Scientist: The target is a helix-turn-helix domain protein from Bacillota: MDILKSLTDLNSVGGRIRYYRLAHGLLQEDVATKAGIDVCTVKRYENNQREESLEICNKIAEAIGIDPKLLYDEYLSFTASDYGKRIKSSRIKLNLTQQDFGQLLGVHRKTVVCWEKARKKPLREHYLLLAKFL

The starting design is a 72-residue minibinder: MSKSESYKRARELFREVAARLKELKKQGIHLSMQVVFRDVVQEAEEEGIYPVEEAKAARDEVLEEVKKAEAQ

This is the structural model for those sequences.
Amino acid sequence: MDILKSLTDLNSVGGRIRYYRLAHGLLQEDVATKAGIDVCTVKRYENNQREESLEICNKIAEAIGIDPKLLYDEYLSFTASDYGKRIKSSRIKLNLTQQDFGQLLGVHRKTVVCWEKARKKPLREHYLLLAKFL
Amino acid sequence: MSKSESYKRARELFREVAARLKELKKQGIHLSMQVVFRDVVQEAEEEGIYPVEEAKAARDEVLEEVKKAEAQ
Repeated sequence: MDILKSLTDLNSVGGRIRYYRLAHGLLQEDVATKAGIDVCTVKRYENNQREESLEICNKIAEAIGIDPKLLYDEYLSFTASDYGKRIKSSRIKLNLTQQDFGQLLGVHRKTVVCWEKARKKPLREHYLLLAKFL
Repeated sequence: MSKSESYKRARELFREVAARLKELKKQGIHLSMQVVFRDVVQEAEEEGIYPVEEAKAARDEVLEEVKKAEAQ
């Protein structure tokens, strides 16, 4: 058990959740109750044992009483932004069609359309490719 | 209260955590010792490392030690 190192892991979403919860004097159960989620979900998030959803991170931040941006990594920050418009603007600046952009990114044209209309969030691995052009 | 080998190891862990929290406080980082200690007991229960009642007793002993040291 390496609890001593985990107290100030500010380099991960889970580490920041634990840090701010402890700094606000809240139990994991307190956060779970206020956020309306399972305590097991809070535990898994704090231990970086689950892919983070924007919605659950926001509920946790609200339960602690902090700005959710304090929890975000680059990907979550992106999905919280006007990401569809940002993707479209980047594509237009490159003078690419949605089909050309899809070919560049290794995804179907229809996927690019869904992203730009904000019908579907890019996956984290797609964000890593998109970030080169944002 | 039994001072078993696992109790003594749990007590050493809580003392190390308390010392770490005091060092963090000197750096301007303020974490609730009560809540951190509750986290440690919960992790011990989930991992099965210590009998839960001995971990709770060790926690309470160390909390009292810290309280007495701060009241000097």

Where do they meet?

Colleague: On a largely helical patch, where the target's I3, L4, L7, Y19 and L22 offer hydrophobic surface, with charged R21 and K43 alongside. The binder covers it with two helices and their connecting loop. All structures and binding outcomes here come from computation, not measurement.

Scientist: The first trial makes R20W and V35F. In the first helix, R20 rests on target L4; in the second, V35 meets target L22 and G25 through L27. What happens?

Colleague: Computed binding drops sharply, and no reliable pose emerges. Either aromatic ring may be too bulky.

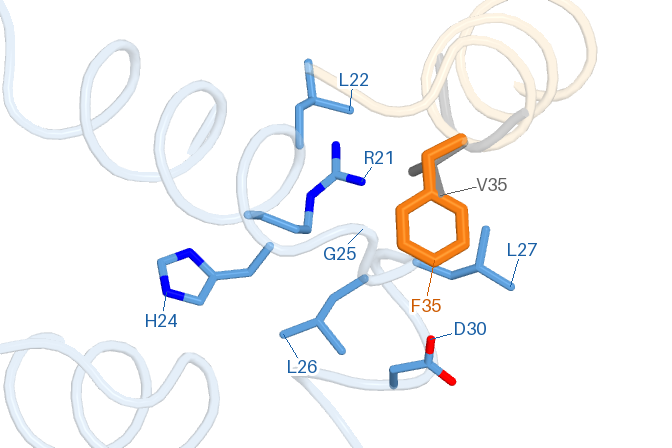
V35F overlaid on the earlier pose near target L22, G25 and L27, with the old side chain gray, the new orange and target residues blue. Each close-up shows one of several predicted models, with close polar atoms joined by dashes; the text goes by what most predictions agree on, which may be fewer bonds.

Scientist: What about L31G with E46D? The binder's loop residue L31 touches target Y19, L22 and A23, and its E46 forms a salt bridge with target K43.

Colleague: That is far inferior by the score, with no dependable pose. Glycine gives up the hydrophobic side chain, and the shorter aspartate may not reach the lysine.

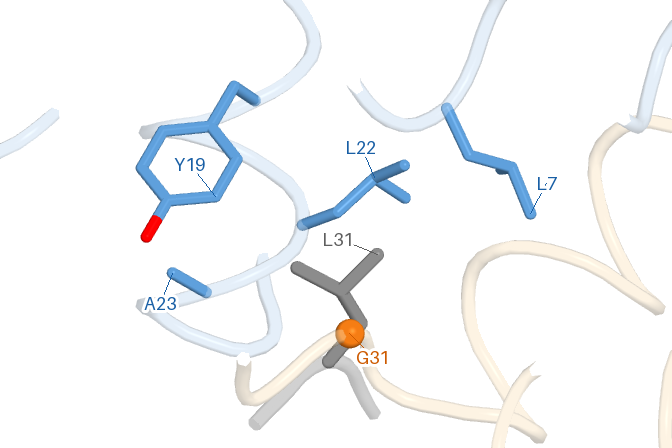
L31G overlaid on the earlier pose, with target Y19, L22 and A23.

Scientist: And L31W with V36D, where the second helix's V36 lies against target L7 and L22?

Colleague: Computed binding falls steeply, leaving the placement uncertain. Burying a charge between leucines is probably costly, and tryptophan may not fit.

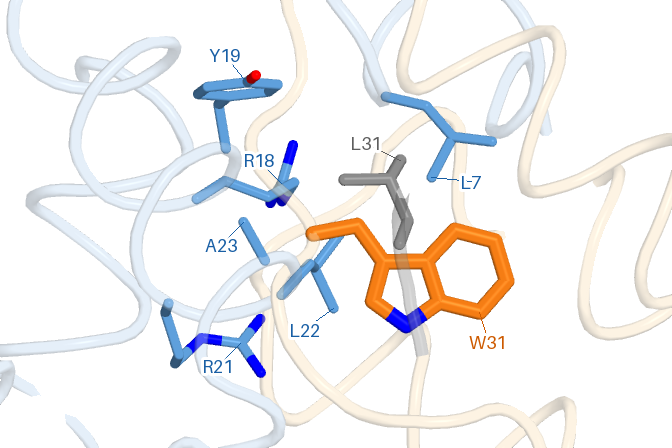
L31W overlaid on the earlier pose, with target L7, Y19 and L22.

Scientist: Next come H30F and L31V in the loop. H30 only grazes target A23.

Colleague: The pair is far inferior by the score, without a trustworthy pose. Valine may be too short to replace leucine, though phenylalanine could share the blame.

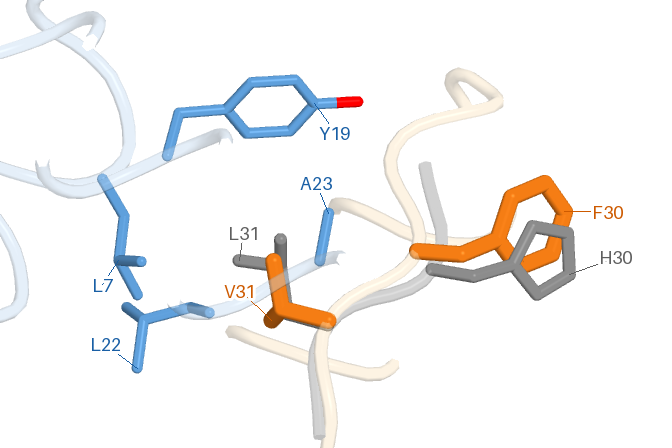
L31V and H30F, with target Y19, L22 and A23.

Scientist: In the second helix, D39 pairs with target R21 near the like-charged target E46, and V40 touches target I3. How do D39V and V40M fare?

Colleague: Computed binding goes down a long way, and the pose is unresolved. Valine cannot make the salt bridge, which plausibly contributes.

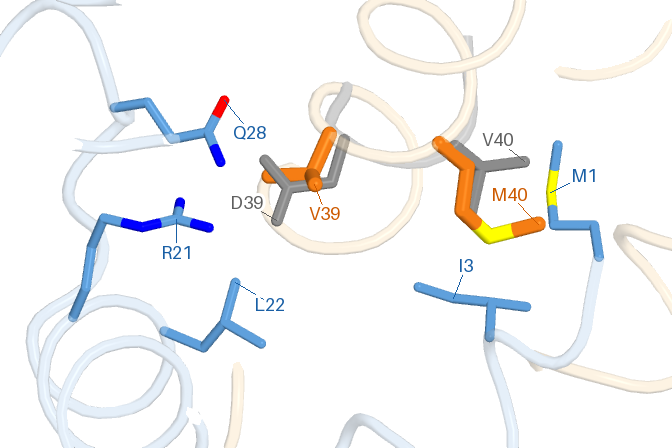
D39V and V40M overlaid on the earlier pose, with target I3 and R21.

Scientist: How about I29L with L31R? The loop's I29 contacts target T8 and Y19.

Colleague: It is much inferior by the score, with no credible pose. Arginine's charge may suit the hydrophobic patch poorly.

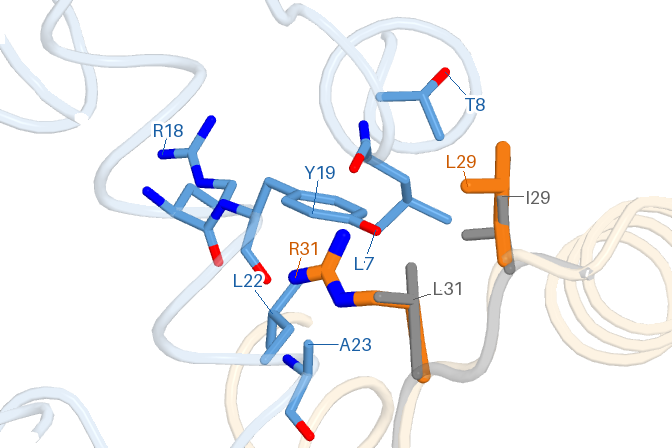
L31R and I29L overlaid on the earlier pose, with target T8, Y19 and L22.

Scientist: Now L31Y and V35A, replacing two residues that both touch target L22?

Colleague: Computed binding goes up, making this the best design so far. Y31 lies against target L7, Y19 and L22 and hydrogen-bonds to the L7 backbone, while A35 keeps contact with target L22 and G25. In the first helix, E16 and L21 reach target L4 and L7 respectively, and R20 bonds to the target's L4 backbone, although binder L24 and I29 leave target T8. Tyrosine may anchor the loop while alanine allows a closer fit, but their contributions cannot be separated.

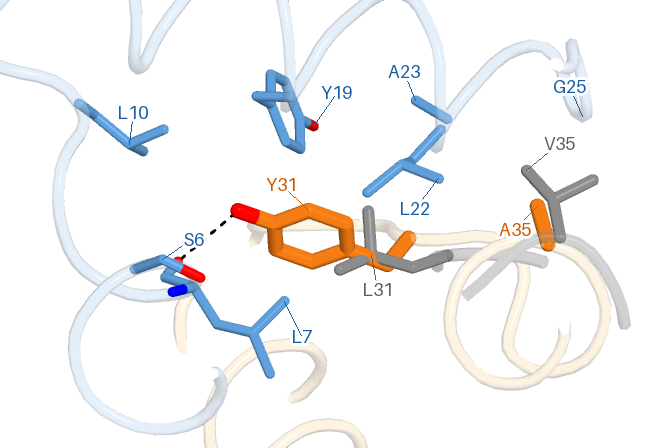
L31Y and V35A, with target L7, Y19, L22 and G25.

Scientist: Building on that, what of I29L and E47R? I29 now touches target L10 and Y19; E47 has no stable contact.

Colleague: Computed binding is about level, so neither is kept. Leucine makes the same contacts, as a similar hydrophobe might, and R47 finds no steady partner. Binder R20 loses its hydrogen bond and binder L21 its contact with target L7, at little apparent cost.

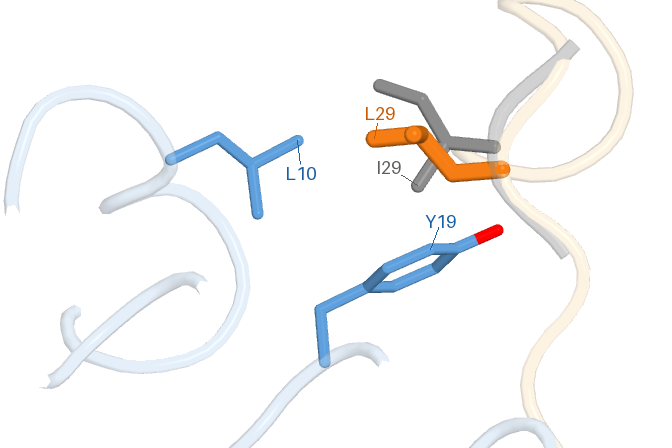
I29L, with target L10 and Y19.

Scientist: Then V17I and A35L? The first helix's V17 touches target L4, and A35 sits against target L22 and G25.

Colleague: Computed binding goes down heavily. I17 still meets target L4, but L35 retains only target G25. Binder V36 loses target L22, and binder S32 loses its backbone hydrogen bond to that residue. A larger side chain at 35 may push the binder away.

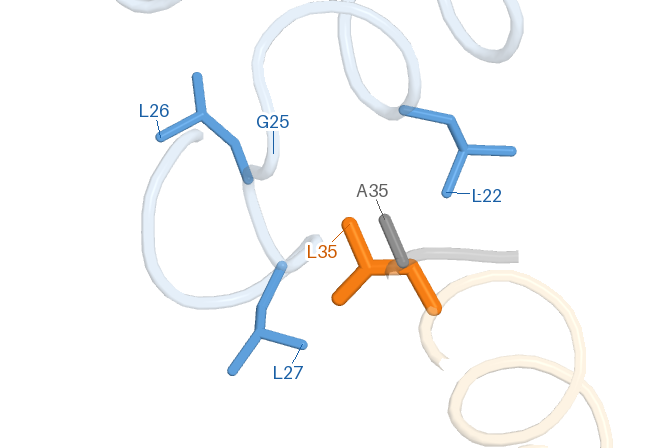
A35L, with target L22, G25 and L27.

Scientist: E16 and R20 both touch target L4, with R20 also bonding to its backbone. What do E16K and R20Y do?

Colleague: They leave the design far inferior by the score. Y20 spreads over target L4, L7 and T8 without the hydrogen bond, K16 has no lasting contact, and binder L21 and L24 lose target L7. The ring may displace its neighbors.

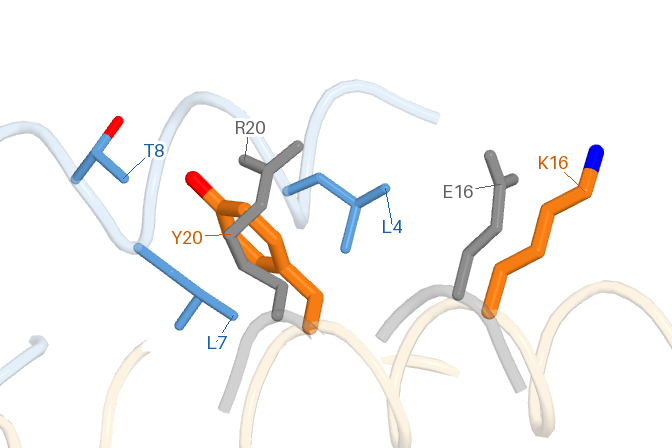
R20Y and E16K, with target L4, L7 and T8.

Scientist: And H30M with D39P? H30's backbone now hydrogen-bonds to target Y19, and D39 still pairs with target R21.

Colleague: Computed binding plunges, and no pose is convincing. Proline removes the charge and may distort the helix.

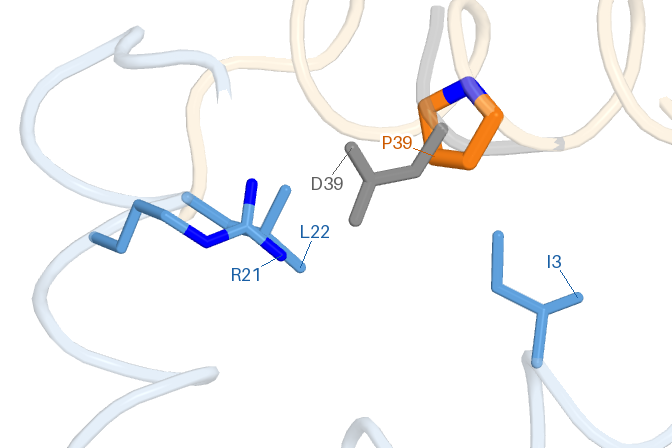
D39P overlaid or set beside target I3, R21 and L22.

Scientist: What about I29F and Y31D, the loop residues that between them cover target L7, L10, Y19 and L22?

Colleague: The result is far inferior by the score, with no reliable placement. Aspartate probably cannot stand in for a ring among these side chains, and phenylalanine may add crowding.

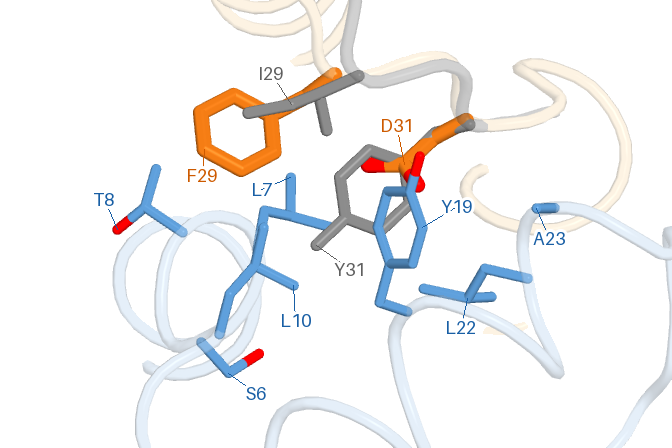
Y31D and I29F, with target L7, L10, Y19 and L22.

Scientist: Next are R20M and S32D. R20 contacts target L4 and its backbone, while the loop's S32 bonds backbone to backbone with target L22.

Colleague: This is superior by the score and becomes the best design so far. M20 gives up the hydrogen bond but lies against target L4 and T8. D32 keeps the backbone bond and adds contact with target G25. Flexible, nonpolar methionine plausibly suits the leucine surface, though either substitution could drive the gain.

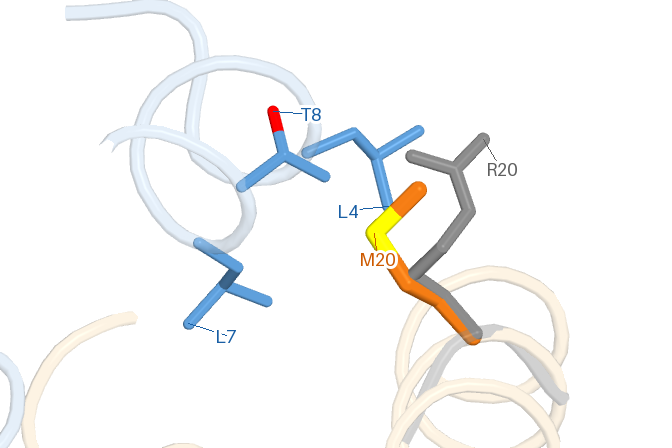
R20M, with target L4, L7 and T8.

Scientist: From there, Y31L and Q42N? Y31 holds target L7, Y19 and L22, while the second helix's Q42 just brushes target Q28 and K43.

Colleague: Computed binding goes down markedly. L31 returns to target Y19, L22 and A23, losing L7 and the hydrogen bond; N42 only skims target Q28. Binder M20, L21 and I29 also shed contacts, suggesting that tyrosine helps seat its surroundings.

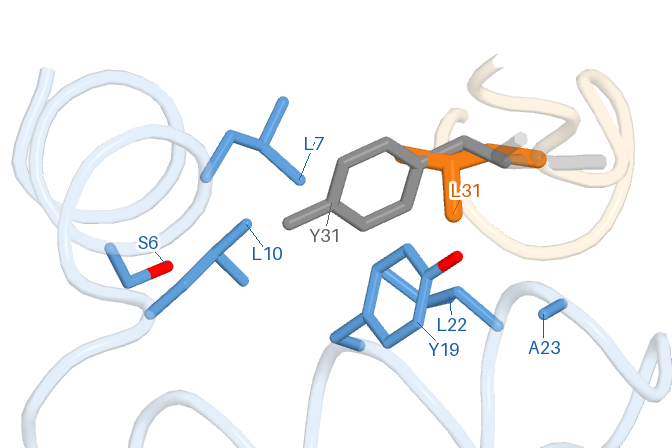
Y31L, with target L7, Y19, L22 and A23.

Scientist: In the first helix, L13 hardly reaches target I3, and L21 touches target L7. What follows from L13F and L21E?

Colleague: A design far inferior by the score, whose pose is uncertain. Glutamate puts charge where two leucines met, a likely penalty.

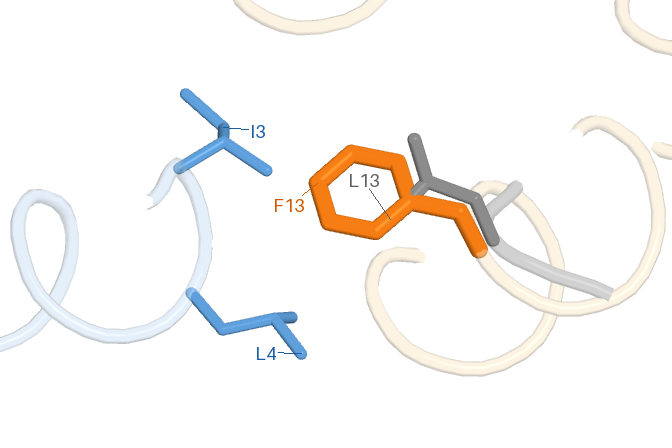
L13F overlaid on the earlier pose, with target I3 and L4.

Scientist: And E16T with M20H? Both current residues touch target L4, and M20 also reaches target T8.

Colleague: Computed binding goes down. T16 scarcely meets target L4, while H20 keeps it and trades target T8 for L7. Shorter threonine and stiffer, more polar histidine may cover this surface less well.

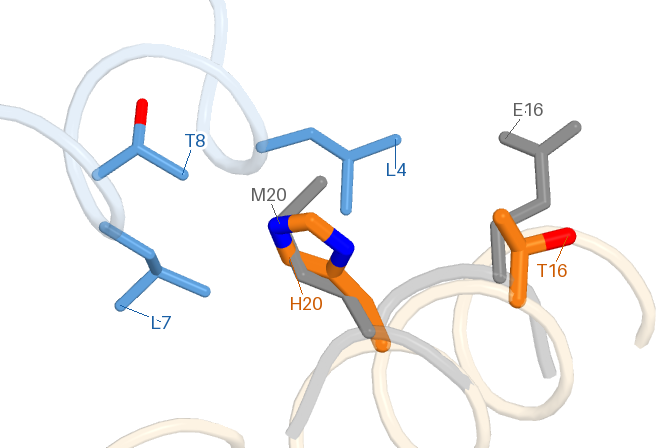
M20H and E16T, with target L4, L7 and T8.

Scientist: How about L24W and R38I? The first helix's L24 contacts target L7; the second's R38 rests on target L27 and hydrogen-bonds to the target's G25 backbone.

Colleague: Computed binding falls substantially. W24 touches target L7 and T8, but binder M20, L21 and I29 lose contacts, perhaps through crowding. I38 keeps target L27 but cannot make the side-chain hydrogen bond.

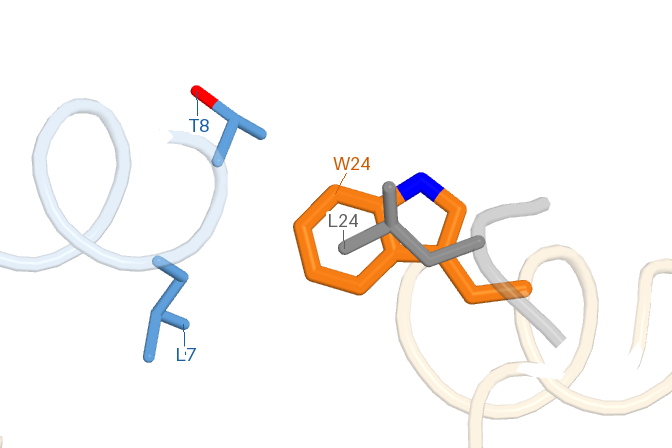
L24W, with target L7 and T8.

Scientist: What if Y31L, at that contact with target L7, Y19 and L22, comes with E47K? E47 lightly brushes target M1.

Colleague: That is far inferior by the score, with no dependable pose. Two poor results with different partners point toward the lost tyrosine, without isolating it.

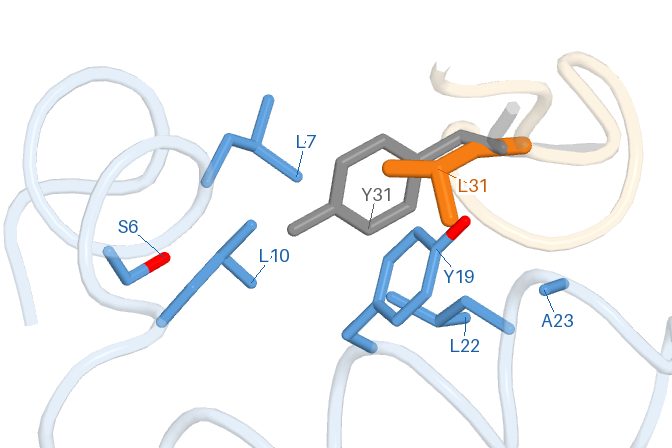
Y31L overlaid on the earlier pose, with target L7, Y19 and L22.

Scientist: And M20Q with D39E, changing the contact with target L4 and T8 and the salt bridge to target R21?

Colleague: Computed binding goes down. Q20 touches target L4 and bonds to its backbone but loses target T8. E39 bridges to target R18 and R21 and touches target L22, still near target E46. These added contacts don't explain the decline; losing methionine's nonpolar surface might.

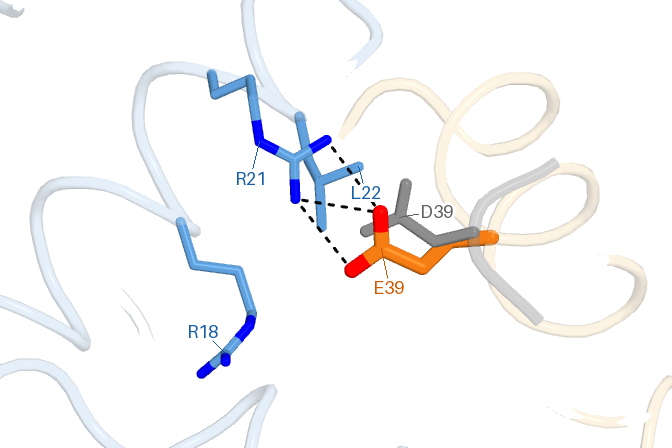
D39E, with target R18, R21 and L22.

Scientist: Which design is best overall?

Colleague: The one carrying R20M, L31Y, S32D and V35A. It is far superior to the start by the score, and its interface is confidently predicted: MSKSESYKRARELFREVAAMLKELKKQGIHYDMQAVFRDVVQEAEEEGIYPVEEAKAARDEVLEEVKKAEAQ

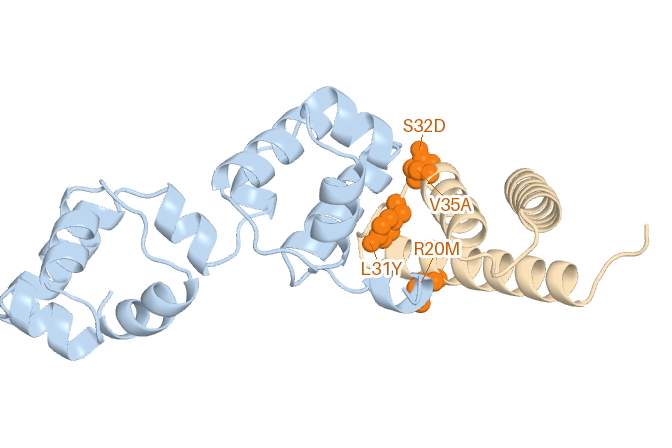
The final complex, with the target pale blue, the binder pale orange and side chains that differ from the start as orange spheres.

Scientist: So what does this target want from a binder?

Colleague: The predictions favor a hydrophobic center with well-placed hydrogen bonds. On the binder, that means tyrosine at 31, covering target L7, Y19 and L22 and reaching the L7 backbone, and small alanine at 35, against target L22 and G25. Methionine at 20 and aliphatic residues at 17, 21, 24, 29, 36 and 40 supply further packing. The favored design also retains the backbone bond from 32 to target L22, arginine at 38 for target G25, and acids at 39 and 46 for target R21 and K43.

The predictions disfavor rings at 20 and 24, bulk at 35, charge at 21, 31 or 36, and proline at 39. Since every trial pairs two substitutions, each of these preferences remains an inference.